The target was the SWIM-type domain-containing protein.

Target sequence: MKLEEHKKKRYYKPKRGRKSPNRLTIWEQKFNKKLKRHHGTFAKKTFHRLMKKSSTLRSTLKRRSKEYEVEFNISLEEVRELLYRVYGKKCCYCDCKLLVSNMVCDHILPLSLGGNSTPDNLQMICGRCNTRKGPLTDRNFRKLLKWLDRQNGELRKYVLRKMSSRDF

Starting binder sequence: MEKIKELIDIIDEWVKYVEKRAKKKGISNSKKFKKLLKYAKGFRKAAKNSSDDDEEAIYYFFKFLDFRYKVF

Predicted starting complex, target first:
Amino acid sequence: MKLEEHKKKRYYKPKRGRKSPNRLTIWEQKFNKKLKRHHGTFAKKTFHRLMKKSSTLRSTLKRRSKEYEVEFNISLEEVRELLYRVYGKKCCYCDCKLLVSNMVCDHILPLSLGGNSTPDNLQMICGRCNTRKGPLTDRNFRKLLKWLDRQNGELRKYVLRKMSSRDF
Amino acid sequence: MEKIKELIDIIDEWVKYVEKRAKKKGISNSKKFKKLLKYAKGFRKAAKNSSDDDEEAIYYFFKFLDFRYKVF
């Protein structure tokens, strides 16, 4: 069944003599390279979910940045690049593969410590690691994870379970 | 090698965060919050004094993680 792919490609192509290039078509082509093992409706749905997730994320970052009184300076294209760069790759803290369903945006220096919403302080990680990291800096979270890797499984499981609270 | 005393920085970051949160909620002087801080203090003391007392340091580490659910 290829009707959805064909219609989508034609629909998004800019017409001759119109305004600026259609950036969604450019992003669709970029993500198609990453989705080459997934065809048809799945690839189209995944692309649309990523674009919607990017827009929603930027709106959330703007709101939270105002709330915490930190700098908000990241374009929609930069947010799209964050998601594109990590899609299908491992979370930087664990072996979880990053997908639309599980990736979340983390402030490397947390908002609670004055971390700005700029490309250099933002990373995509899995939701589980984001919860576990909580208010910790990247450096100290990595230090904790290294220490936990040396511990027996029962102790490691207990600590990680207790760190999975939303309200640290 | 990551020794337990290296976790003092982690406890300090957690304490800084929960102190801000307690102030925002108006509970900085509550008995529960003060007990939470005592667990953090206990960890710092046990972790500094000996790697051979890992059980005591781990006890305070666990109590801090667990008891914070009762504070907030």

All structures and binding outcomes described here were computed, not measured.

## Candidate 1

The double mutation E13D/K20W, in the binder's first helix, left predicted binding about the same, so the starting design remained the baseline. Asp13 preserved the glutamate's hydrogen bonds to target Thr137 and Asn140, suggesting that a shorter acid could still reach them. Trp20 traded a hydrogen bond with the target's Ser112 backbone for packing against its Tyr68.

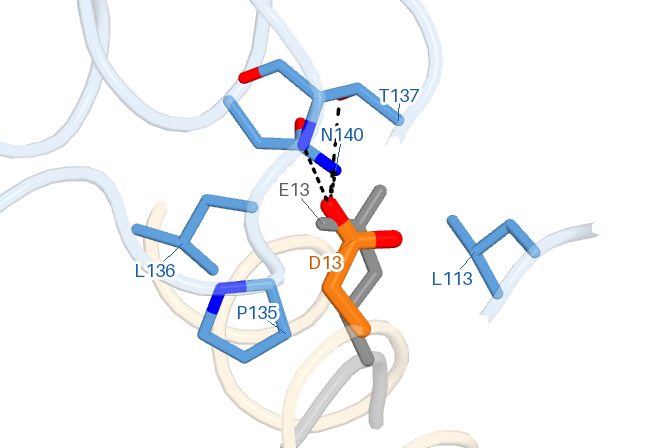
E13D near target Thr137 and Asn140, with the old side chain gray, the new one orange and target residues blue. Here and below, any dashes link polar atoms that lie close in one sampled model; a bond that most other predictions lack is treated as absent in the text.

## Candidate 2

R68I, in the third helix, was disfavored by the calculation. Isoleucine still lay against target Phe168, but its hydrocarbon side chain could not replace the arginine's hydrogen bond to the backbone of target Lys162. That loss probably explained the decline.

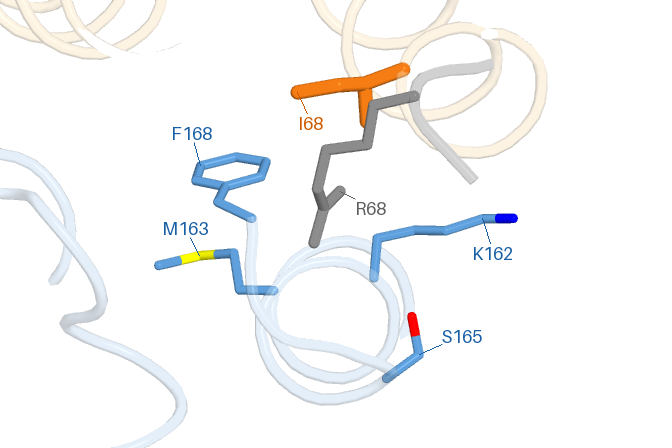
R68I beside target Lys162 and Phe168.

## Candidate 3

With W14M in the first helix, the design was less likely to bind, by the model. Trp14 had spanned target Leu136, Leu144, Met163 and Phe168, whereas methionine missed Leu144. A slender, flexible chain apparently filled this hydrophobic patch less well than the broad indole ring.

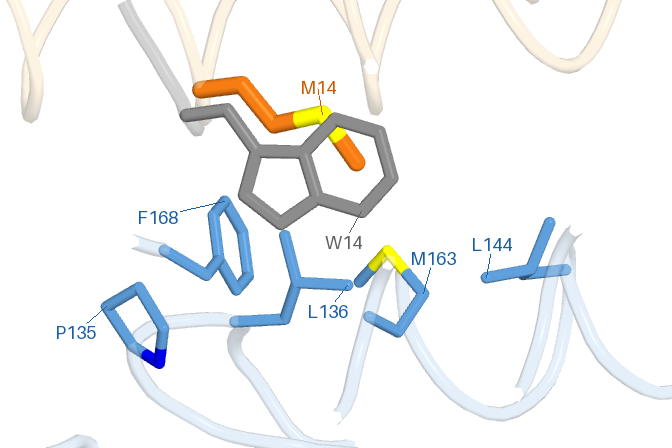
W14M among target Leu136, Leu144, Met163 and Phe168.

## Candidate 4

W14Y/R68M was disfavored by the calculation. Tyr14 reached target Pro135 but gave up Leu144 and Met163, while Met68 lacked the hydrogen bond to the target's Lys162 backbone. Both losses echoed the preceding candidates, and either could have contributed.

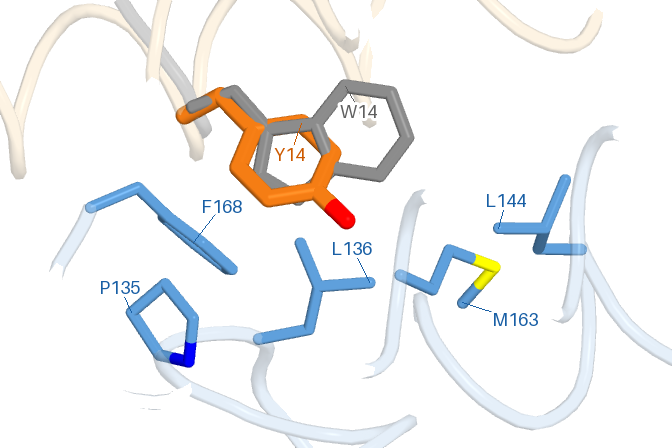
W14Y with target Pro135, Leu136, Leu144 and Met163.

## Candidate 5

L7F, in the first helix, made binding far less likely in the model. Phenylalanine retained the leucine's contacts with target Leu144 and Trp147 and added Lys143, but binder Ile4, Ile10 and Trp14 lost packing against target Trp147, Lys143 and Met163, respectively. The larger ring may have made room for itself at its neighbors' expense.

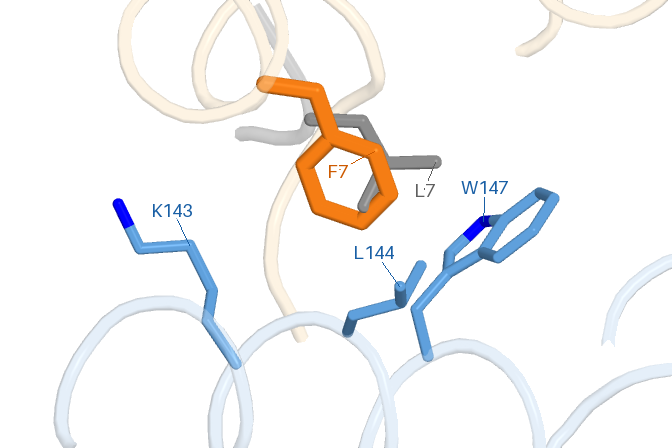
L7F beside target Lys143, Leu144 and Trp147.

## Candidate 6

The pair E2K/E13D was disfavored by the calculation. Glu2, in the binder's N-terminal loop, had formed a salt bridge with target Lys146. Lysine removed it and brought positive charge to an already basic surface. Since Asp13 again kept its hydrogen bonds, the charge reversal was the likelier cause.

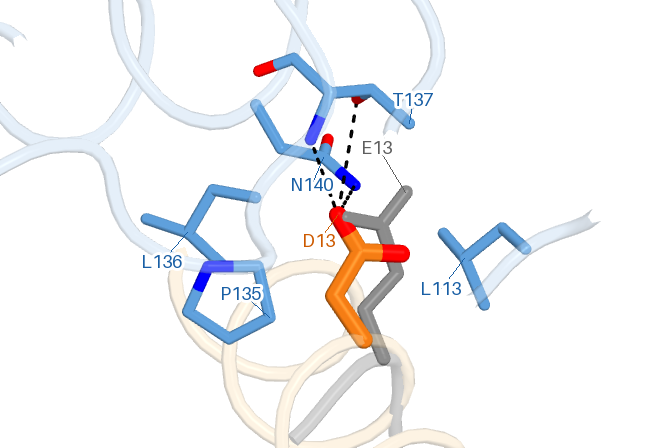
E13D with target Leu136, Thr137 and Asn140.

## Candidate 7

L7Y was strongly disfavored by the calculation. The binder could not be placed reliably, so there were no new contacts to interpret. Taken with L7F, the result suggested that the site against target Leu144 and Trp147 suited leucine better than an aromatic ring.

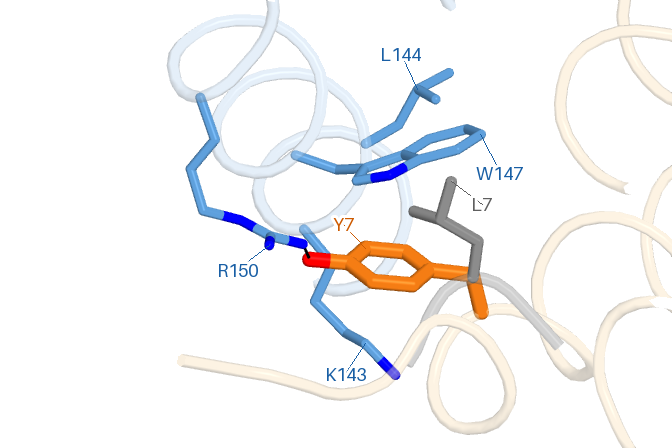
L7Y with target Leu144 and Trp147.

## Candidate 8

Carrying I10V/E13Y in its first helix, the design was far less likely to bind, by the model. No dependable bound arrangement emerged. Removing the carboxylate that had hydrogen-bonded to target Thr137 and Asn140 was a plausible cause, although this candidate did not separate the mutations.

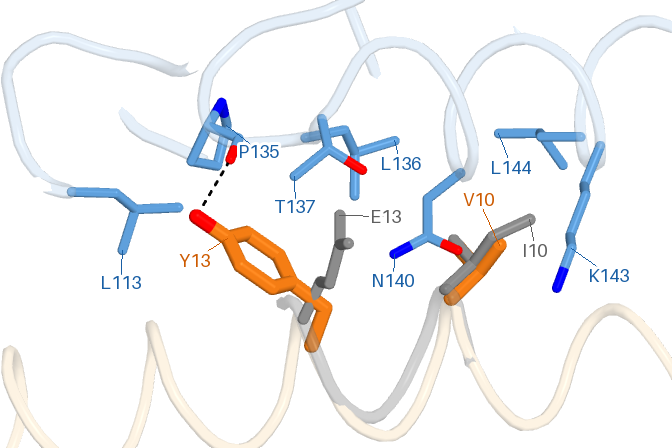
I10V and E13Y near target Leu136, Thr137 and Asn140.

## Candidate 9

M1Q/I10V was favored by the calculation and became the baseline. Neither residue at the binder's N-terminus made a lasting target contact. Val10 still packed against target Leu136 and Asn140 but, being smaller than isoleucine, missed Lys143 and Leu144. These contacts did not explain the gain, though the result pointed to Tyr13 as the trouble in the previous candidate.

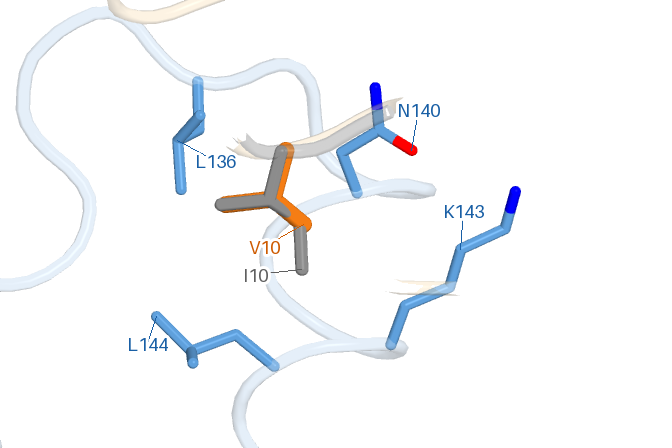
I10V among target Leu136, Asn140, Lys143 and Leu144.

## Candidate 10

Adding I11M/D12N to the first helix made binding much less likely in the model. Neither original residue had steadily touched the target, and the mutant's placement was uncertain. An effect on the binder's own fold was possible, but the contacts offered no explanation.

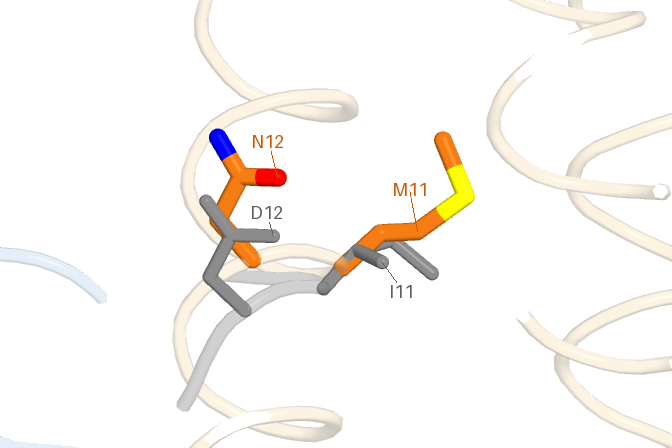
I11M and D12N, with no target residue near enough to draw.

## Candidate 11

The triple mutation E6D/E13D/F62L was favored by the calculation and carried forward. Asp6, like the glutamate before it, only grazed target Lys143, and Asp13 maintained the hydrogen bonds to target Thr137 and Asn140. In the third helix, Leu62 kept target Leu155 and Tyr158 but released Val159. Meanwhile, binder Val10 gained target Leu144, and binder Trp14 gained target Pro135. The smaller side chains may have let the helices settle more comfortably, but no single mutation could be credited.

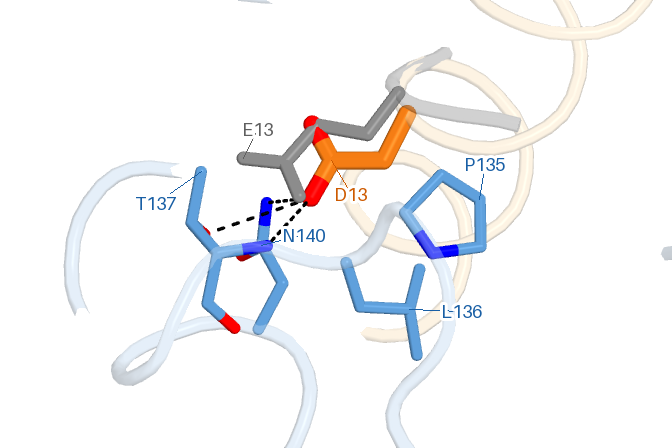
E13D beside target Pro135, Leu136, Thr137 and Asn140.

## Candidate 12

D52R/F61Y/Y69P was heavily disfavored by the calculation. In a binder loop, Arg52 lost the aspartate's salt bridge to target Arg150 and hydrogen bond to target Trp147. In the third helix, the more polar Tyr61 only brushed target Leu144, where phenylalanine had packed. Pro69 gave up a hydrogen bond to the target's Lys162 backbone and may also have strained the helix.

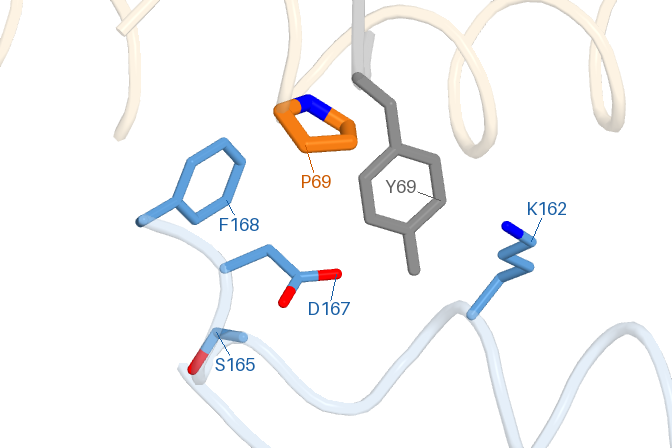
Y69P near target Lys162, Ser165 and Asp167.

## Candidate 13

I58W, in the third helix, left the design far less likely to bind, by the model. Tryptophan kept target Leu155 and added Trp147 and Gln151, but binder Asp52 lost its hydrogen bond to target Trp147, and binder Phe61 came off target Leu144. As at position 7, extra bulk seemed to disrupt the surrounding interface.

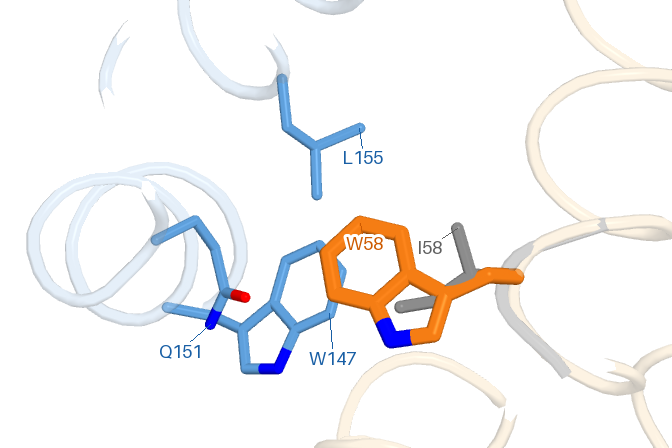
I58W with target Trp147, Gln151 and Leu155.

## Candidate 14

With K16I in the first helix, the model judged binding more likely, and this design became the baseline. Lys16 had no persistent contact in the previous baseline, whereas isoleucine packed against target Leu113. Nearby, binder Tyr17 gained a hydrogen bond to target Asp167. The hydrophobic pairing and this adjustment apparently outweighed the packing that binder Trp14 and Tyr17 lost against target Phe168.

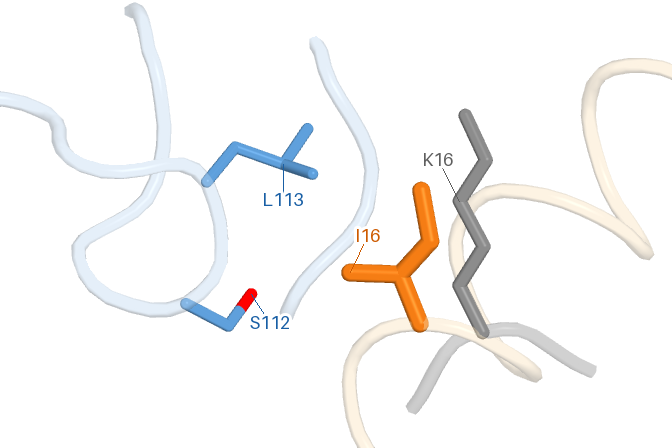
K16I beside target Ser112 and Leu113.

## Candidate 15

D9G/V18Q/Y69P was neither favored nor disfavored by the calculation, and the baseline stood. In the first helix, Gly9 kept a backbone hydrogen bond to target Asn140 but lost the salt bridge to Lys143, and Gln18 just reached target Phe168. Pro69 lost the tyrosine's packing. New contacts between binder Asp53 and target Trp147 may have compensated.

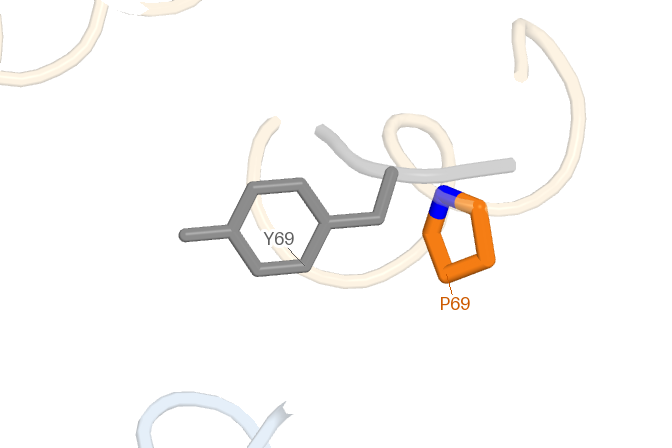
Y69P with the old binder laid onto the new pose and no target residue close enough to draw.

## Candidate 16

V18Q/I58T lowered the modelled likelihood of binding. Gln18 made only glancing contact with target Asp167 and Phe168, while Thr58 lost the isoleucine's light touch on target Leu155. Both mutations replaced hydrophobic side chains with polar ones that found no hydrogen-bond partner on the target, a possible reason for the decline.

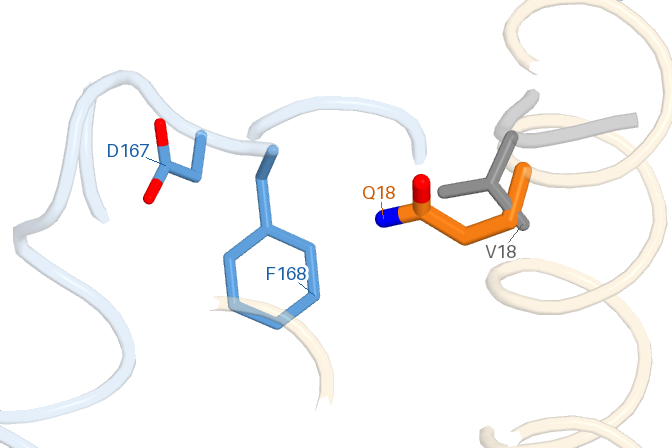
V18Q near target Asp167 and Phe168.

## Candidate 17

K20M/Y69H/F72L was about as likely to bind as the baseline, by the model, and was not retained. Met20 packed against target Tyr68 and Ser112 but lacked the lysine's hydrogen bond. His69 bonded to the target's Arg166 backbone, and the C-terminal Leu72 reached target Phe168. These gains may have been offset as binder Tyr17 and Arg21 lost their polar links to target Asp167.

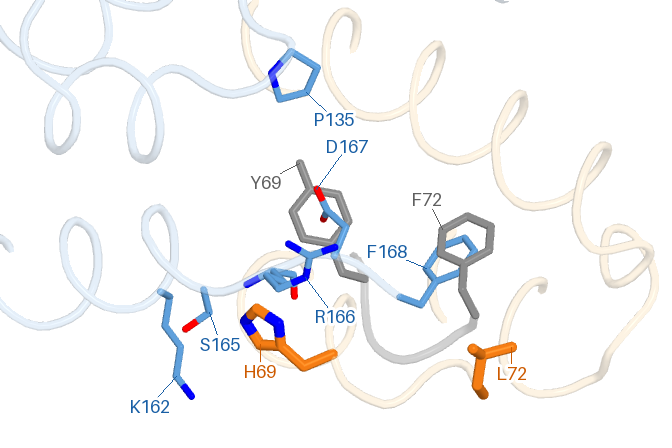
Y69H and F72L near target Ser165, Arg166 and Phe168.

## Candidate 18

The combination Q1Y/D13Y/Y17S was disfavored by the calculation. Tyr1 lay against target Arg150, as glutamine had in the baseline. Tyr13 packed against target Thr137 and Asn140 without the aspartate's hydrogen bonds, and the small Ser17 kept target Pro135 but lost Ser112 and Asp167. Either of the latter mutations could have been responsible.

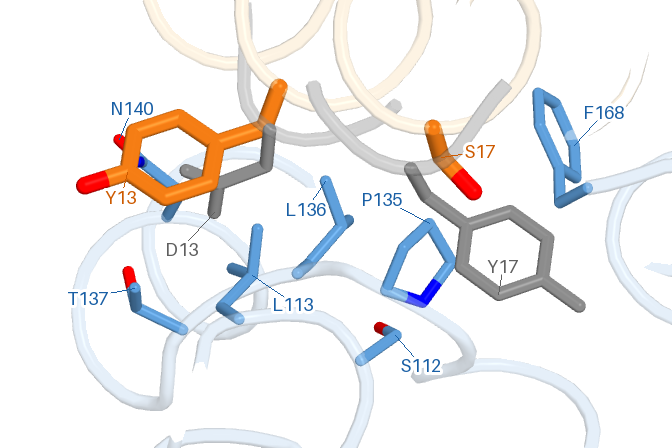
D13Y and Y17S with target Ser112, Pro135, Thr137 and Asn140.

## Candidate 19

On its own, Y69P made the design less likely to bind, by the model. Tyr69 had rested against target Arg166 and Asp167, whereas proline scarcely reached Asp167. Binder Tyr17 also lost its hold on that residue. Reduced packing and proline's poor fit in helices probably imposed a cost, which the accompanying mutations in candidate 15 may have masked.

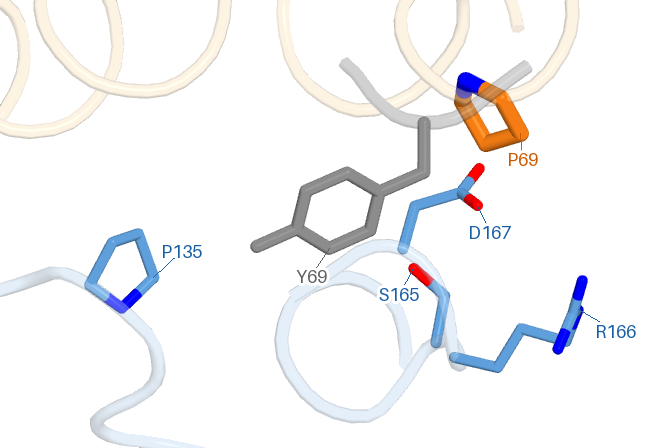
Y69P beside target Ser165, Arg166 and Asp167.

## The resulting design

The best design was candidate 14, which carried M1Q/E6D/I10V/E13D/K16I/F62L. The calculation favored it greatly over the start and predicted its interface with confidence.

Final binder sequence: QEKIKDLIDVIDDWVIYVEKRAKKKGISNSKKFKKLLKYAKGFRKAAKNSSDDDEEAIYYFLKFLDFRYKVF

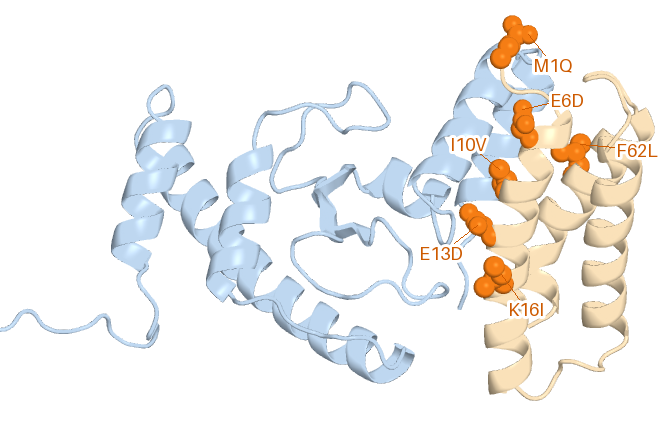
The final complex, with the target pale blue, the binder pale orange and side chains that differ from the start as orange spheres.

The predictions favored a closely fitted hydrophobic face on the binder's first helix: leucine at 7 against target Leu144 and Trp147, a small branched residue at 10 and tryptophan at 14 against target Leu136 and Leu144, and isoleucine at 16 against target Leu113. From the third helix, Phe61, Leu62 and Leu65 extended this face over target Leu144, Leu155, Tyr158 and Val159.

Around that core, the favored designs kept specific polar partners. An acid at 13, either aspartate or glutamate, hydrogen-bonded to target Thr137 and Asn140, and arginine at 68 bonded to the target's Lys162 backbone. Acids at 2, 9 and 52 faced the target's basic Lys143, Lys146 and Arg150, although the one at 9 appeared dispensable in one combination. Binder Tyr17, Arg21 and Tyr69 engaged the target loop around Asp167.

The predictions argued against aromatic rings at 7, tryptophan at 58, smaller residues at 14, nonpolar residues at 68 and, in most settings, proline at 69. Less directly, since these came with other mutations, they disfavored tyrosine at 13 and positive charge at 2 or 52. Overall, they favored side chains that fitted without disturbing their neighbors over larger ones that simply touched more of the target.